The surface that this binder covers lies on the UBC core domain-containing protein from Venturia, and it is a mixed one. Parts of three helices and the loops beside them bring together greasy side chains, two tyrosines and a strong concentration of acidic residues, with one arginine at the edge. The UBC fold is best known from the enzymes that carry ubiquitin. The binder is a 72-residue minibinder that lays two of its three helices against this surface. Nothing here was measured in a laboratory: the structures are models, and the effect of every swap was called from a computed prediction of the interface.

Target sequence: MTDPFTAINKEVRTFQIAPPQHISAHPISLYTNPYLWTATITGPPNSPYAGGKFNLTLRLPEDYPTSAPDIRFETKIYHPNVNARGEVGMGTRMGLLTSFEVSKVLMVVYEVLIMPEVEDAVEKGVAEVYEEDLAEFEKVAGLWTRRFAMG

Starting binder sequence: MSSPSKLTEEQFQELKRLIRRKLKEARKRGRGSPRYRRIRRILVALFALINNAYESGEEISFEAFKALLESI

Computed backbone of the complex, before any changes:
């Protein structure tokens, strides 16, 4: 049985040596609290978020990687699965994982940026625009990316 | 005769739009049903495979995946 700290150190090494494309992440202070992480997702080039830098925080649970971390977007984003407080709704997609290593969890977030999970939407109005008027959705998402994610 | 090749951006966007449309249709016909949940799982898995192939440059058959998606 691998303890959570051993699993965390493995993921720290993963991000040092072979990070997923468009994603960086690390504990804010590995020595003092290895369960609190910061991450950056570069807006997928095949999305209206292209060119944006999106900062997230992750709080890993005590049973890492058995349970999913708490995830918060610190950068504002126009997206069905992220609300104004940065809280995310991606439970259906996260439920497909068998374990919740930071790299796997962030890949799910990256994929949801490209294709929203309407079933888990936390912004119903944004989800409705996405489903009924894709051009308008992409326009507004791009405007928010330029305003909030290109600092 | 469909041969594997690297997806162009236009081909990728076409597959993505098709998946979006199929998900919307499935939700409207059976929101919350076992059939809808099965279709969503299949479409999400196909999206992940197609996106990974597109970003990595892995060669796949655009025509085969389009036909598969259309059959769902």
């Amino acid at each position: 049985m691998t303890d959570p700290f051993t699993a965390i150190n493995k993921e720290v090494r993963t991000f040092q040596i072979a990070p997923p494309q468009h994603i960086s992440a690390h504990p804010i202070s590995l020595y003092t609290n290895p369960y609190l992480w910061t991450a950056t997702i570069t807006g997928p080039p095949n999305s209206p978020y292209a060119g944006g830098k999106f900062n997230l925080t992750l709080r890993l649970p005590e049973d890492y990687p058995t349970s999913a971390p708490d995830i918060r977007f610190e950068t504002k984003i126009y997206h069905p699965n992220v609300n104004a407080r940065g809280e995310v709704g991606m439970g259906t997609r996260m439920g497909l994982l068998t374990s919740f290593e930071v790299s796997k969890v962030l890949m799910v977030v990256y994929e949801v940026l490209i294709m929203p999970e309407v079933e888990d939407a936390v912004e119903k109005g944004v989800a409705e625009v996405y489903e009924e008027d894709l051009a308008e959705f992409e326009k507004v998402a791009g405007l928010w990316t330029r305003r909030f994610a290109m600092g | 005769m469909s041969s594997p090749s690297k997806l162009t951006e236009e081909q990728f966007q076409e597959l993505k739009r098709l998946i979006r449309r199929k998900l919307k249709e499935a939700r409207k016909r059976g929101r919350g049903s076992p059939r809808y949940r099965r279709i969503r799982r299949i479409l999400v898995a196909l999206f992940a495979l197609i996106n990974n192939a597109y970003e990595s440059g892995e060669e796949i058959s655009f025509e085969a995946f389009k036909a598969l998606l259309e059959s769902i």

In the starting model, the binder's helix 1 ran past the target's acidic E131 and E132, with R20, K24 and R27 facing them. Its helix 2 set V44 against the target's R93, F47 against E111, I114 and M115, and E55 against Y110. Between the helices, the binder's Y36 hydrogen-bonded to the target's E119.

The first trial made the swap R27Q on helix 1. R27 had packed against the target's V118 and formed a salt bridge with E131. Predicted affinity decreased sharply, and the parent sequence stayed as it was. Q27 only grazed the target's E119, and the neighboring K24 lost its salt bridge with E132. Glutamine is polar but uncharged, so it probably could not replace arginine's attraction to the acidic patch.

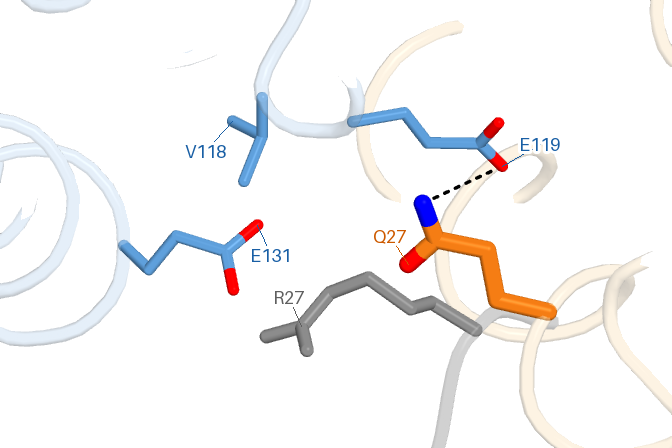
Close-up of R27Q, with the old side chain in gray, the new one in orange and the target's V118, E119 and E131 in blue. Here and below, any dashes link polar atoms that lie close in one sampled model; only those that persist from model to model count as bonds in the text.

The next trial moved to helix 2 with E55P. E55 had hydrogen-bonded to the target's Y110 and packed against it. The swap was expected to hurt badly, and the parent sequence was kept. The model gave P55 no reliable position against the target. Proline fits poorly within a helix, which likely disturbed more than this one contact.

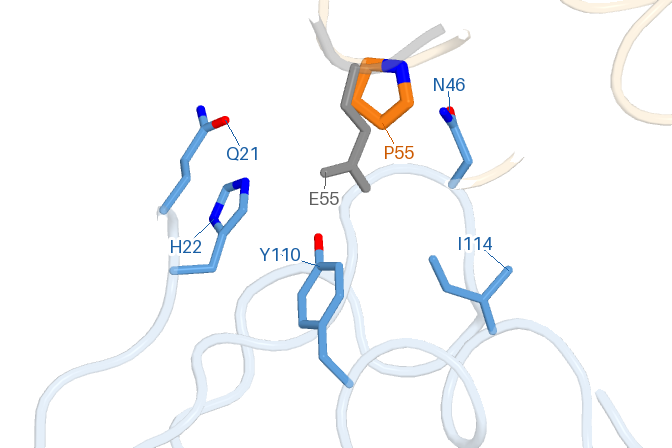
Close-up of E55P, with the target's Q21, H22, N46, Y110 and I114.

Position 27 was then tested with a large aromatic residue, R27W, replacing the arginine that touched V118 and paired with E131 on the target. In silico, the variant underperformed the parent sequence by a wide margin and was dropped. W27 did pack against the target's V118 and E119, yet the salt bridge to E131 was gone, as was the one between K24 and E132. Contact area alone apparently did not make up for the missing positive charge.

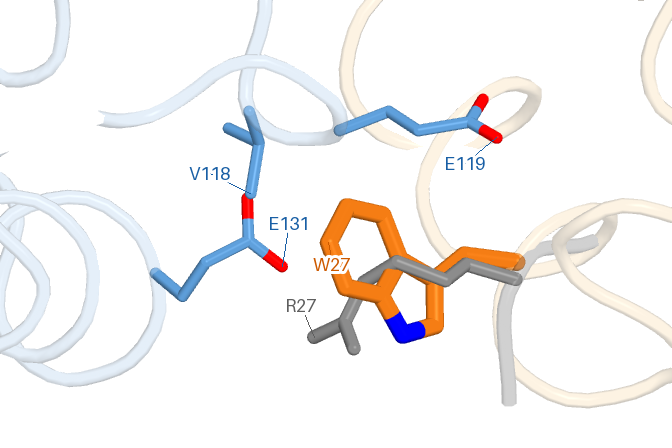
Close-up of R27W, with the target's V118, E119 and E131.

Another trial joined Q13R to R27E, both on helix 1. Q13 had made only slight contact with the target's N46, while R27 held its place between V118 and E131. The pair was expected to be a much weaker binder, so neither swap was carried forward. Neither new side chain settled in a dependable position. A glutamate facing the target's E131 would meet like charge, a plausible cause, though the trial did not separate the two swaps.

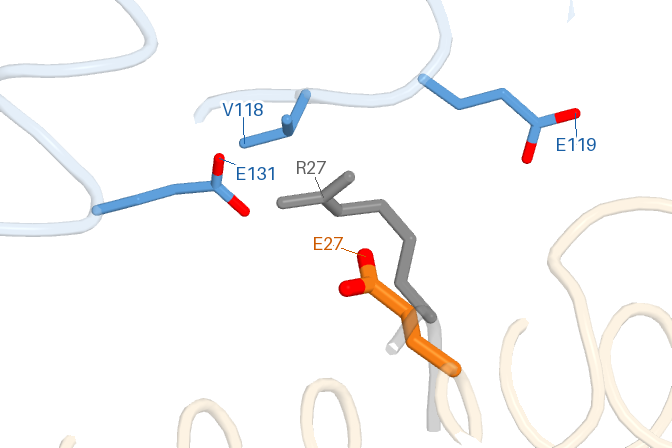
Close-up of R27E, with the target's V118, E119 and E131.

R40M came next, on helix 2, where R40 had packed against the target's T92. The result was a predicted loss, clear but not among the largest, and R40 was retained. M40 still packed against T92, and the binder's V44 gained a contact with the target's L96. The listed contacts therefore do not explain the drop; losing a positive charge near the acidic E117 and E119 may have contributed.

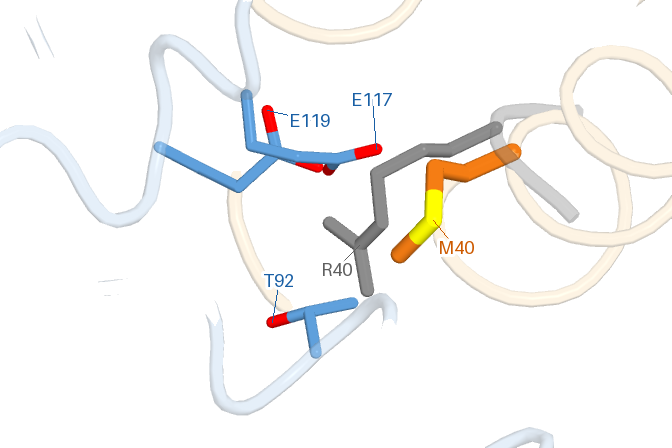
Close-up of R40M, with the target's T92, E117 and E119.

The following trial combined F12A and K28R on helix 1. F12 had packed against the target's N46, whereas K28 had no steady contact. Predicted affinity fell heavily, and both positions stayed unchanged in the parent sequence. A12 no longer held the target, and R28 merely brushed E132. R20 also exchanged its hydrogen bonds to the backbone of Y130 and E131 for one to Y130's side chain. Alanine's small size could account for the lost packing, but the separate effects remain unknown.

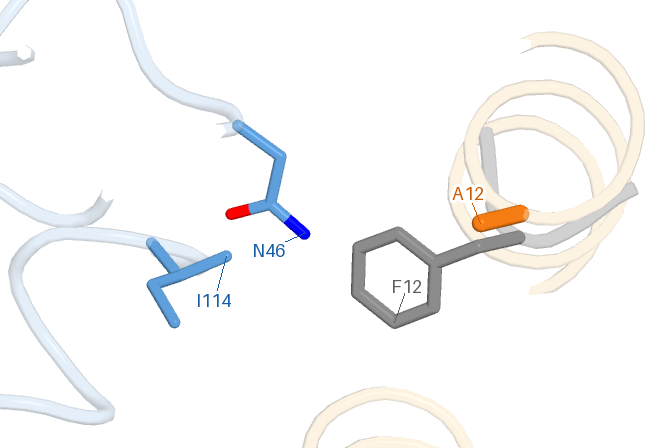
Close-up of F12A, with the target's N46 and I114.

E55Q revisited the residue that hydrogen-bonded to the target's Y110. This time the predicted affinity was essentially unchanged, and the parent sequence stayed in place. Q55 touched Y110 and I114 only lightly, and the binder's N51 lost its hydrogen bond to the target's N46, while Y36 gained packing against E119. Glutamine is close to glutamate in size and still polar, which may be why so little changed.

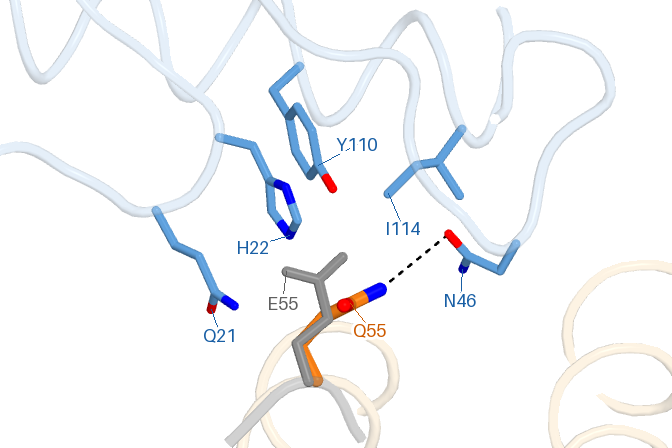
Close-up of E55Q, with the target's Q21, H22, N46, Y110 and I114.

Two helices were altered together in R20V with V44K. R20 had hydrogen-bonded to the backbone of the target's Y130 and E131 and packed against Y130 and L134; V44 had packed against R93. The double variant was expected to be a weaker binder, and it was not adopted. V20 kept only the packing against Y130. K44 reached a salt bridge with the target's E117 but sat near R93, where like charges repel. Either change could have contributed, and the trial cannot divide the loss between them.

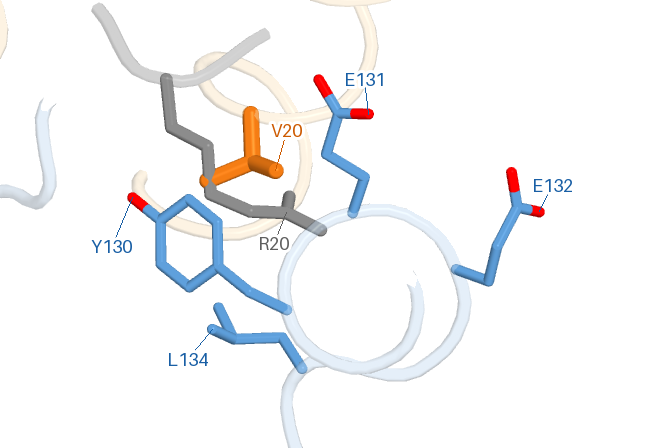
Close-up of R20V, with the target's Y130, E131, E132 and L134.

R41L replaced a helix 2 arginine that had packed against the target's L96. The swap outperformed the parent sequence in silico, and R41L was carried into every later trial. L41 itself made only faint contact with the target's T92 and L96. Elsewhere, R40 gained a hydrogen bond to T92 and packing against E119, and K16 gained packing against I114. The gain may owe more to these neighbors than to the leucine's own touch.

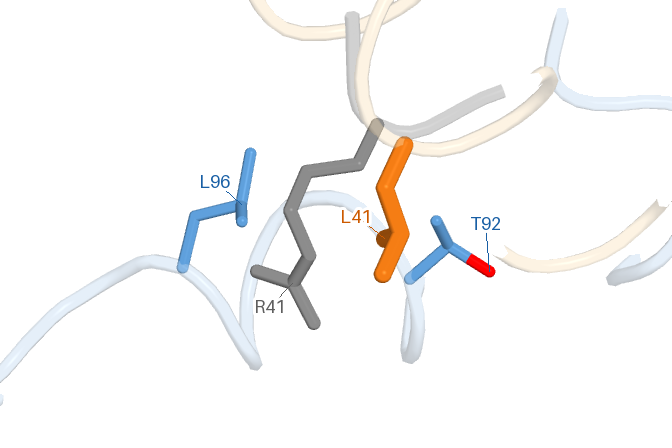
Close-up of R41L, with the target's T92 and L96.

On this new parent, V44L lengthened a side chain that packed against the target's R93 and L96. A predicted loss followed, and V44 remained. L44 packed against R93 and E117 instead, giving up L96, while R40 formed a salt bridge with the target's D120. Leucine is bulkier than valine, so it may have fitted this spot less well.

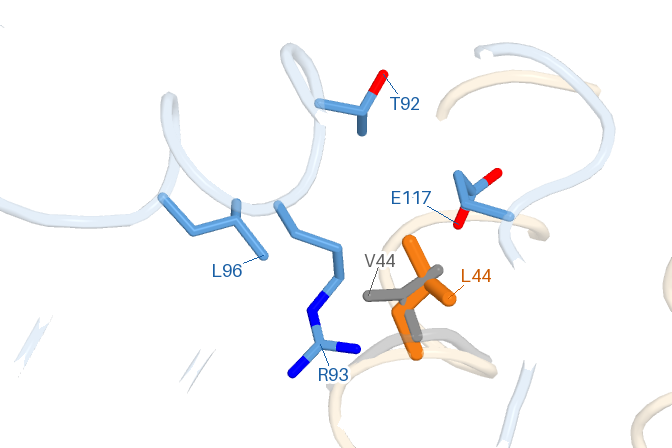
Close-up of V44L, with the target's T92, R93, L96 and E117.

K6P altered the loop before helix 1, at a residue with no steady contact to the target. Predicted affinity held level, and the parent sequence was left alone. P6 did not engage the target either. A position this remote from the interface would be expected to matter little, provided the fold tolerates the change.

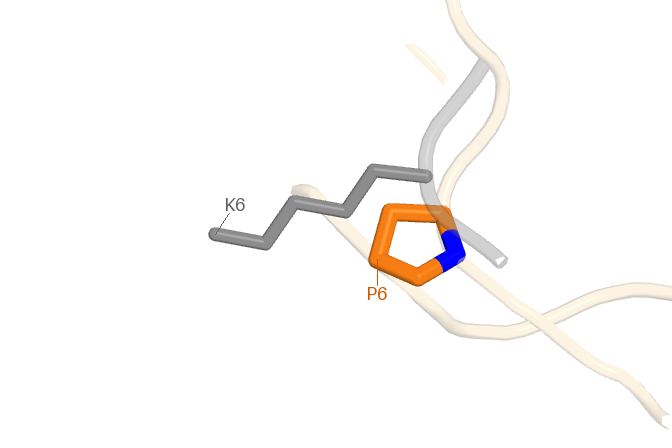
Close-up of K6P, where no target residue lies close enough to be drawn.

K24R exchanged one positively charged residue for another on helix 1. K24 had hydrogen-bonded to the backbone of the target's E131 and formed a salt bridge with E132. The variant was predicted to bind about as well as its parent, so the lysine stayed. R24 reproduced both interactions, and V44 gained packing against T92. Keeping the positive charge probably preserved what mattered here.

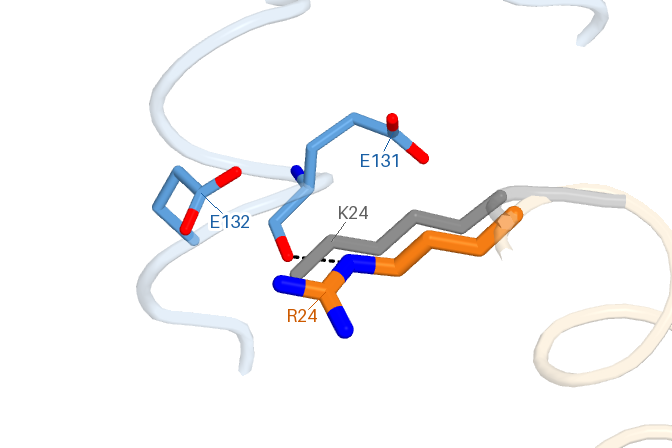
Close-up of K24R, with the target's E131 and E132.

A double swap, R20M with K24E, then changed two neighbors on the acidic side. R20 had packed against the target's M115, Y130 and L134 and hydrogen-bonded to the backbone of Y130 and E131; K24 had bonded to E131's backbone and paired with E132. Together they were expected to hurt severely, and both were discarded. M20 kept only Y130, E24 lay near the like-charged E131, and R27 lost its packing against V118. Charge repulsion is a likely factor, though not one this pair can isolate.

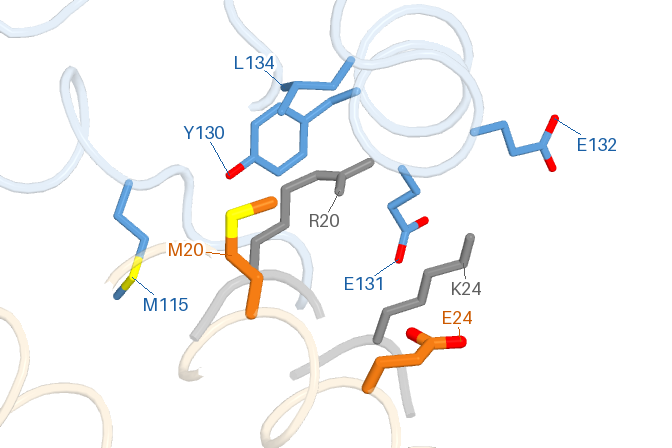
Close-up of R20M and K24E, with the target's M115, Y130, E131, E132 and L134.

R20M was also tried alone, removing the same arginine and its hydrogen bonds to the backbone of the target's Y130 and E131. Even by itself it brought a large predicted loss, and R20 stayed. M20 still packed against Y130 and L134, so greasy contact survived while the hydrogen bonds did not. R40 also lost its contacts with T92 and E119. Methionine's lack of charge and hydrogen-bonding capacity is the simplest explanation.

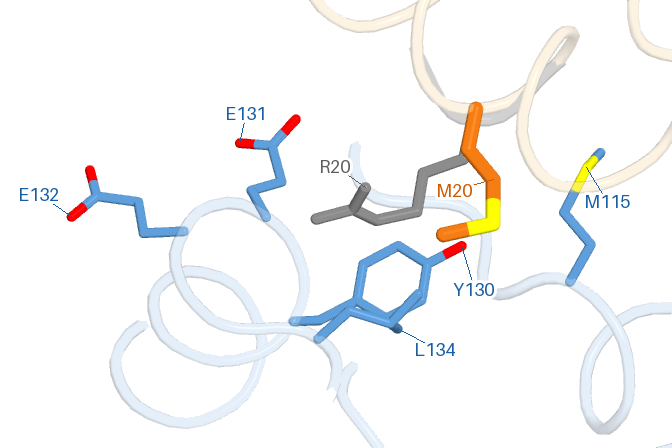
Close-up of R20M, with the target's M115, Y130, E131, E132 and L134.

F65Y and L69I were introduced together on helix 3, where neither F65 nor L69 had a steady contact with the target. In silico the variant underperformed its parent, and both original residues were kept. Y65 and I69 made no steady contact either, so the interface offers no explanation. An effect on packing inside the binder is possible but was not shown.

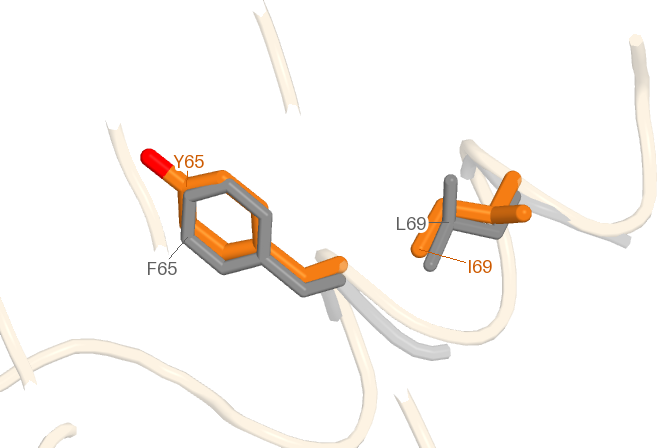
Close-up of F65Y and L69I, where no target residue lies close enough to be drawn.

F47M targeted the middle of helix 2, where F47 had packed against the target's E111, I114 and M115. Predicted affinity dropped by a large amount, and the phenylalanine remained. M47 found no dependable position. Methionine is also greasy, so hydrophobic character alone seems not to have been enough; the flat, rigid aromatic ring probably mattered.

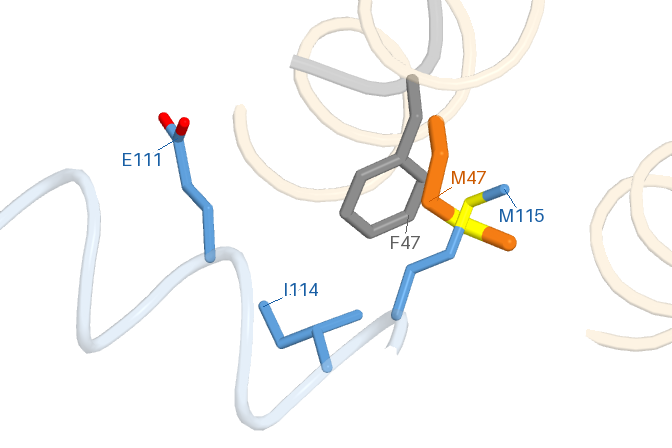
Close-up of F47M, with the target's E111, I114 and M115.

R27V and E55A were combined across the two helices. R27 had packed against the target's V118 and paired with E131; E55 had hydrogen-bonded to Y110. The double variant was predicted to be far weaker, and the parent sequence went forward without either swap. Neither V27 nor A55 was placed with confidence. Valine cannot offer the positive charge that R27 presented to E131, a likely contributor, but the share due to E55A is unresolved.

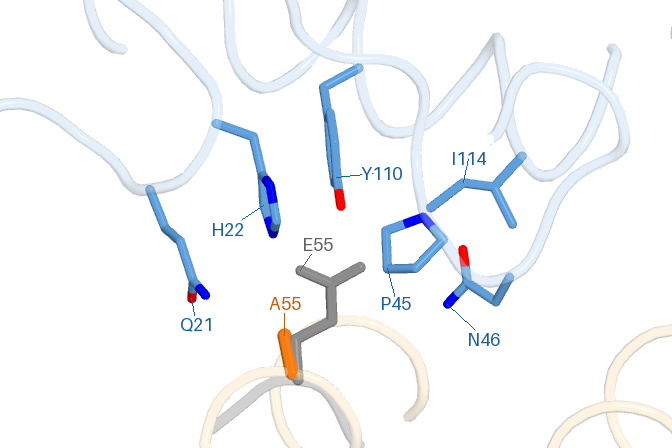
Close-up of E55A, with the variant laid onto the earlier design's pose and the target's Q21, H22, P45, N46, Y110 and I114.

M1S was paired with N51L. M1, in the opening loop, had no steady contact with the target, while N51 on helix 2 had made only light contact with N46, Y110, E111 and I114. The pair was expected to be a stronger binder, and both swaps joined R41L in the parent sequence. L51 packed against the target's Y110, E111 and I114, whereas S1 touched nothing steadily. Greasy contact from leucine is the likelier source of the gain, although the swaps were not tested apart.

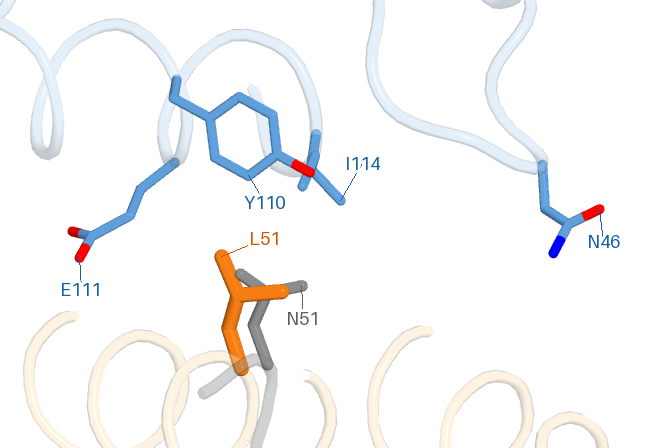
Close-up of N51L, with the target's N46, Y110, E111 and I114.

N52K and E55L were then made together on helix 2. N52 had no steady contact, and E55 still hydrogen-bonded to the target's Y110 and packed against it. The predicted effect was negligible, and the parent sequence was unchanged. L55 packed against M107 and Y110, but L51 lost its contact with Y110 and K24 its salt bridge with E132. New greasy contact may have offset those losses, while K52 reached nothing steadily.

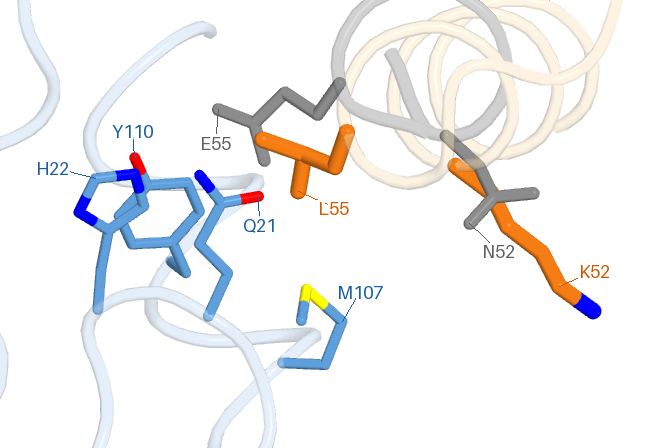
Close-up of E55L and N52K, with the target's Q21, H22, M107 and Y110.

The best design overall was therefore the starting sequence with R41L, M1S and N51L, and it was predicted to bind far better than the start.

Final binder sequence: SSSPSKLTEEQFQELKRLIRRKLKEARKRGRGSPRYRRIRLILVALFALILNAYESGEEISFEAFKALLESI

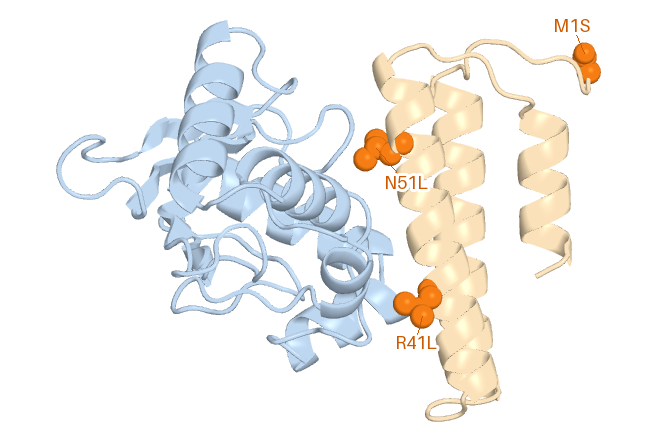
The whole final complex, with the target in pale blue, the binder in pale orange and the side chains that differ from the start as orange spheres.

What this target wanted, as far as the predictions go, was a binder with positive charge along helix 1 and well-fitted greasy side chains along helix 2. Toward the acidic E131 and E132, the predictions favored arginine at binder position 20, where methionine alone was costly, and arginine at 27, where every replacement came with a large loss, two of them as single swaps. Position 24 accepted either lysine or arginine; glutamate was tried there only beside the damaging R20M, so its own cost is unknown.

On helix 2, the predictions favored phenylalanine at 47, against the target's I114 and M115, and valine rather than leucine at 44, beside R93. Lysine at 44 was tested only in a losing pair. Arginine at 40 was preferred to methionine, near T92 and E119. Leucine at 41 was favored over arginine despite its light contact, and leucine at 51 probably helped by covering Y110, E111 and I114.

Position 55, facing Y110, was more forgiving: glutamine was neutral, and so was leucine alongside N52K, but proline should be avoided. F12 is best kept as a precaution, since its loss was tested only together with K28R. Away from the interface, K6 tolerated proline, yet the paired changes at F65 and L69 carried a predicted cost, so a residue that does not touch the target is not automatically free to change.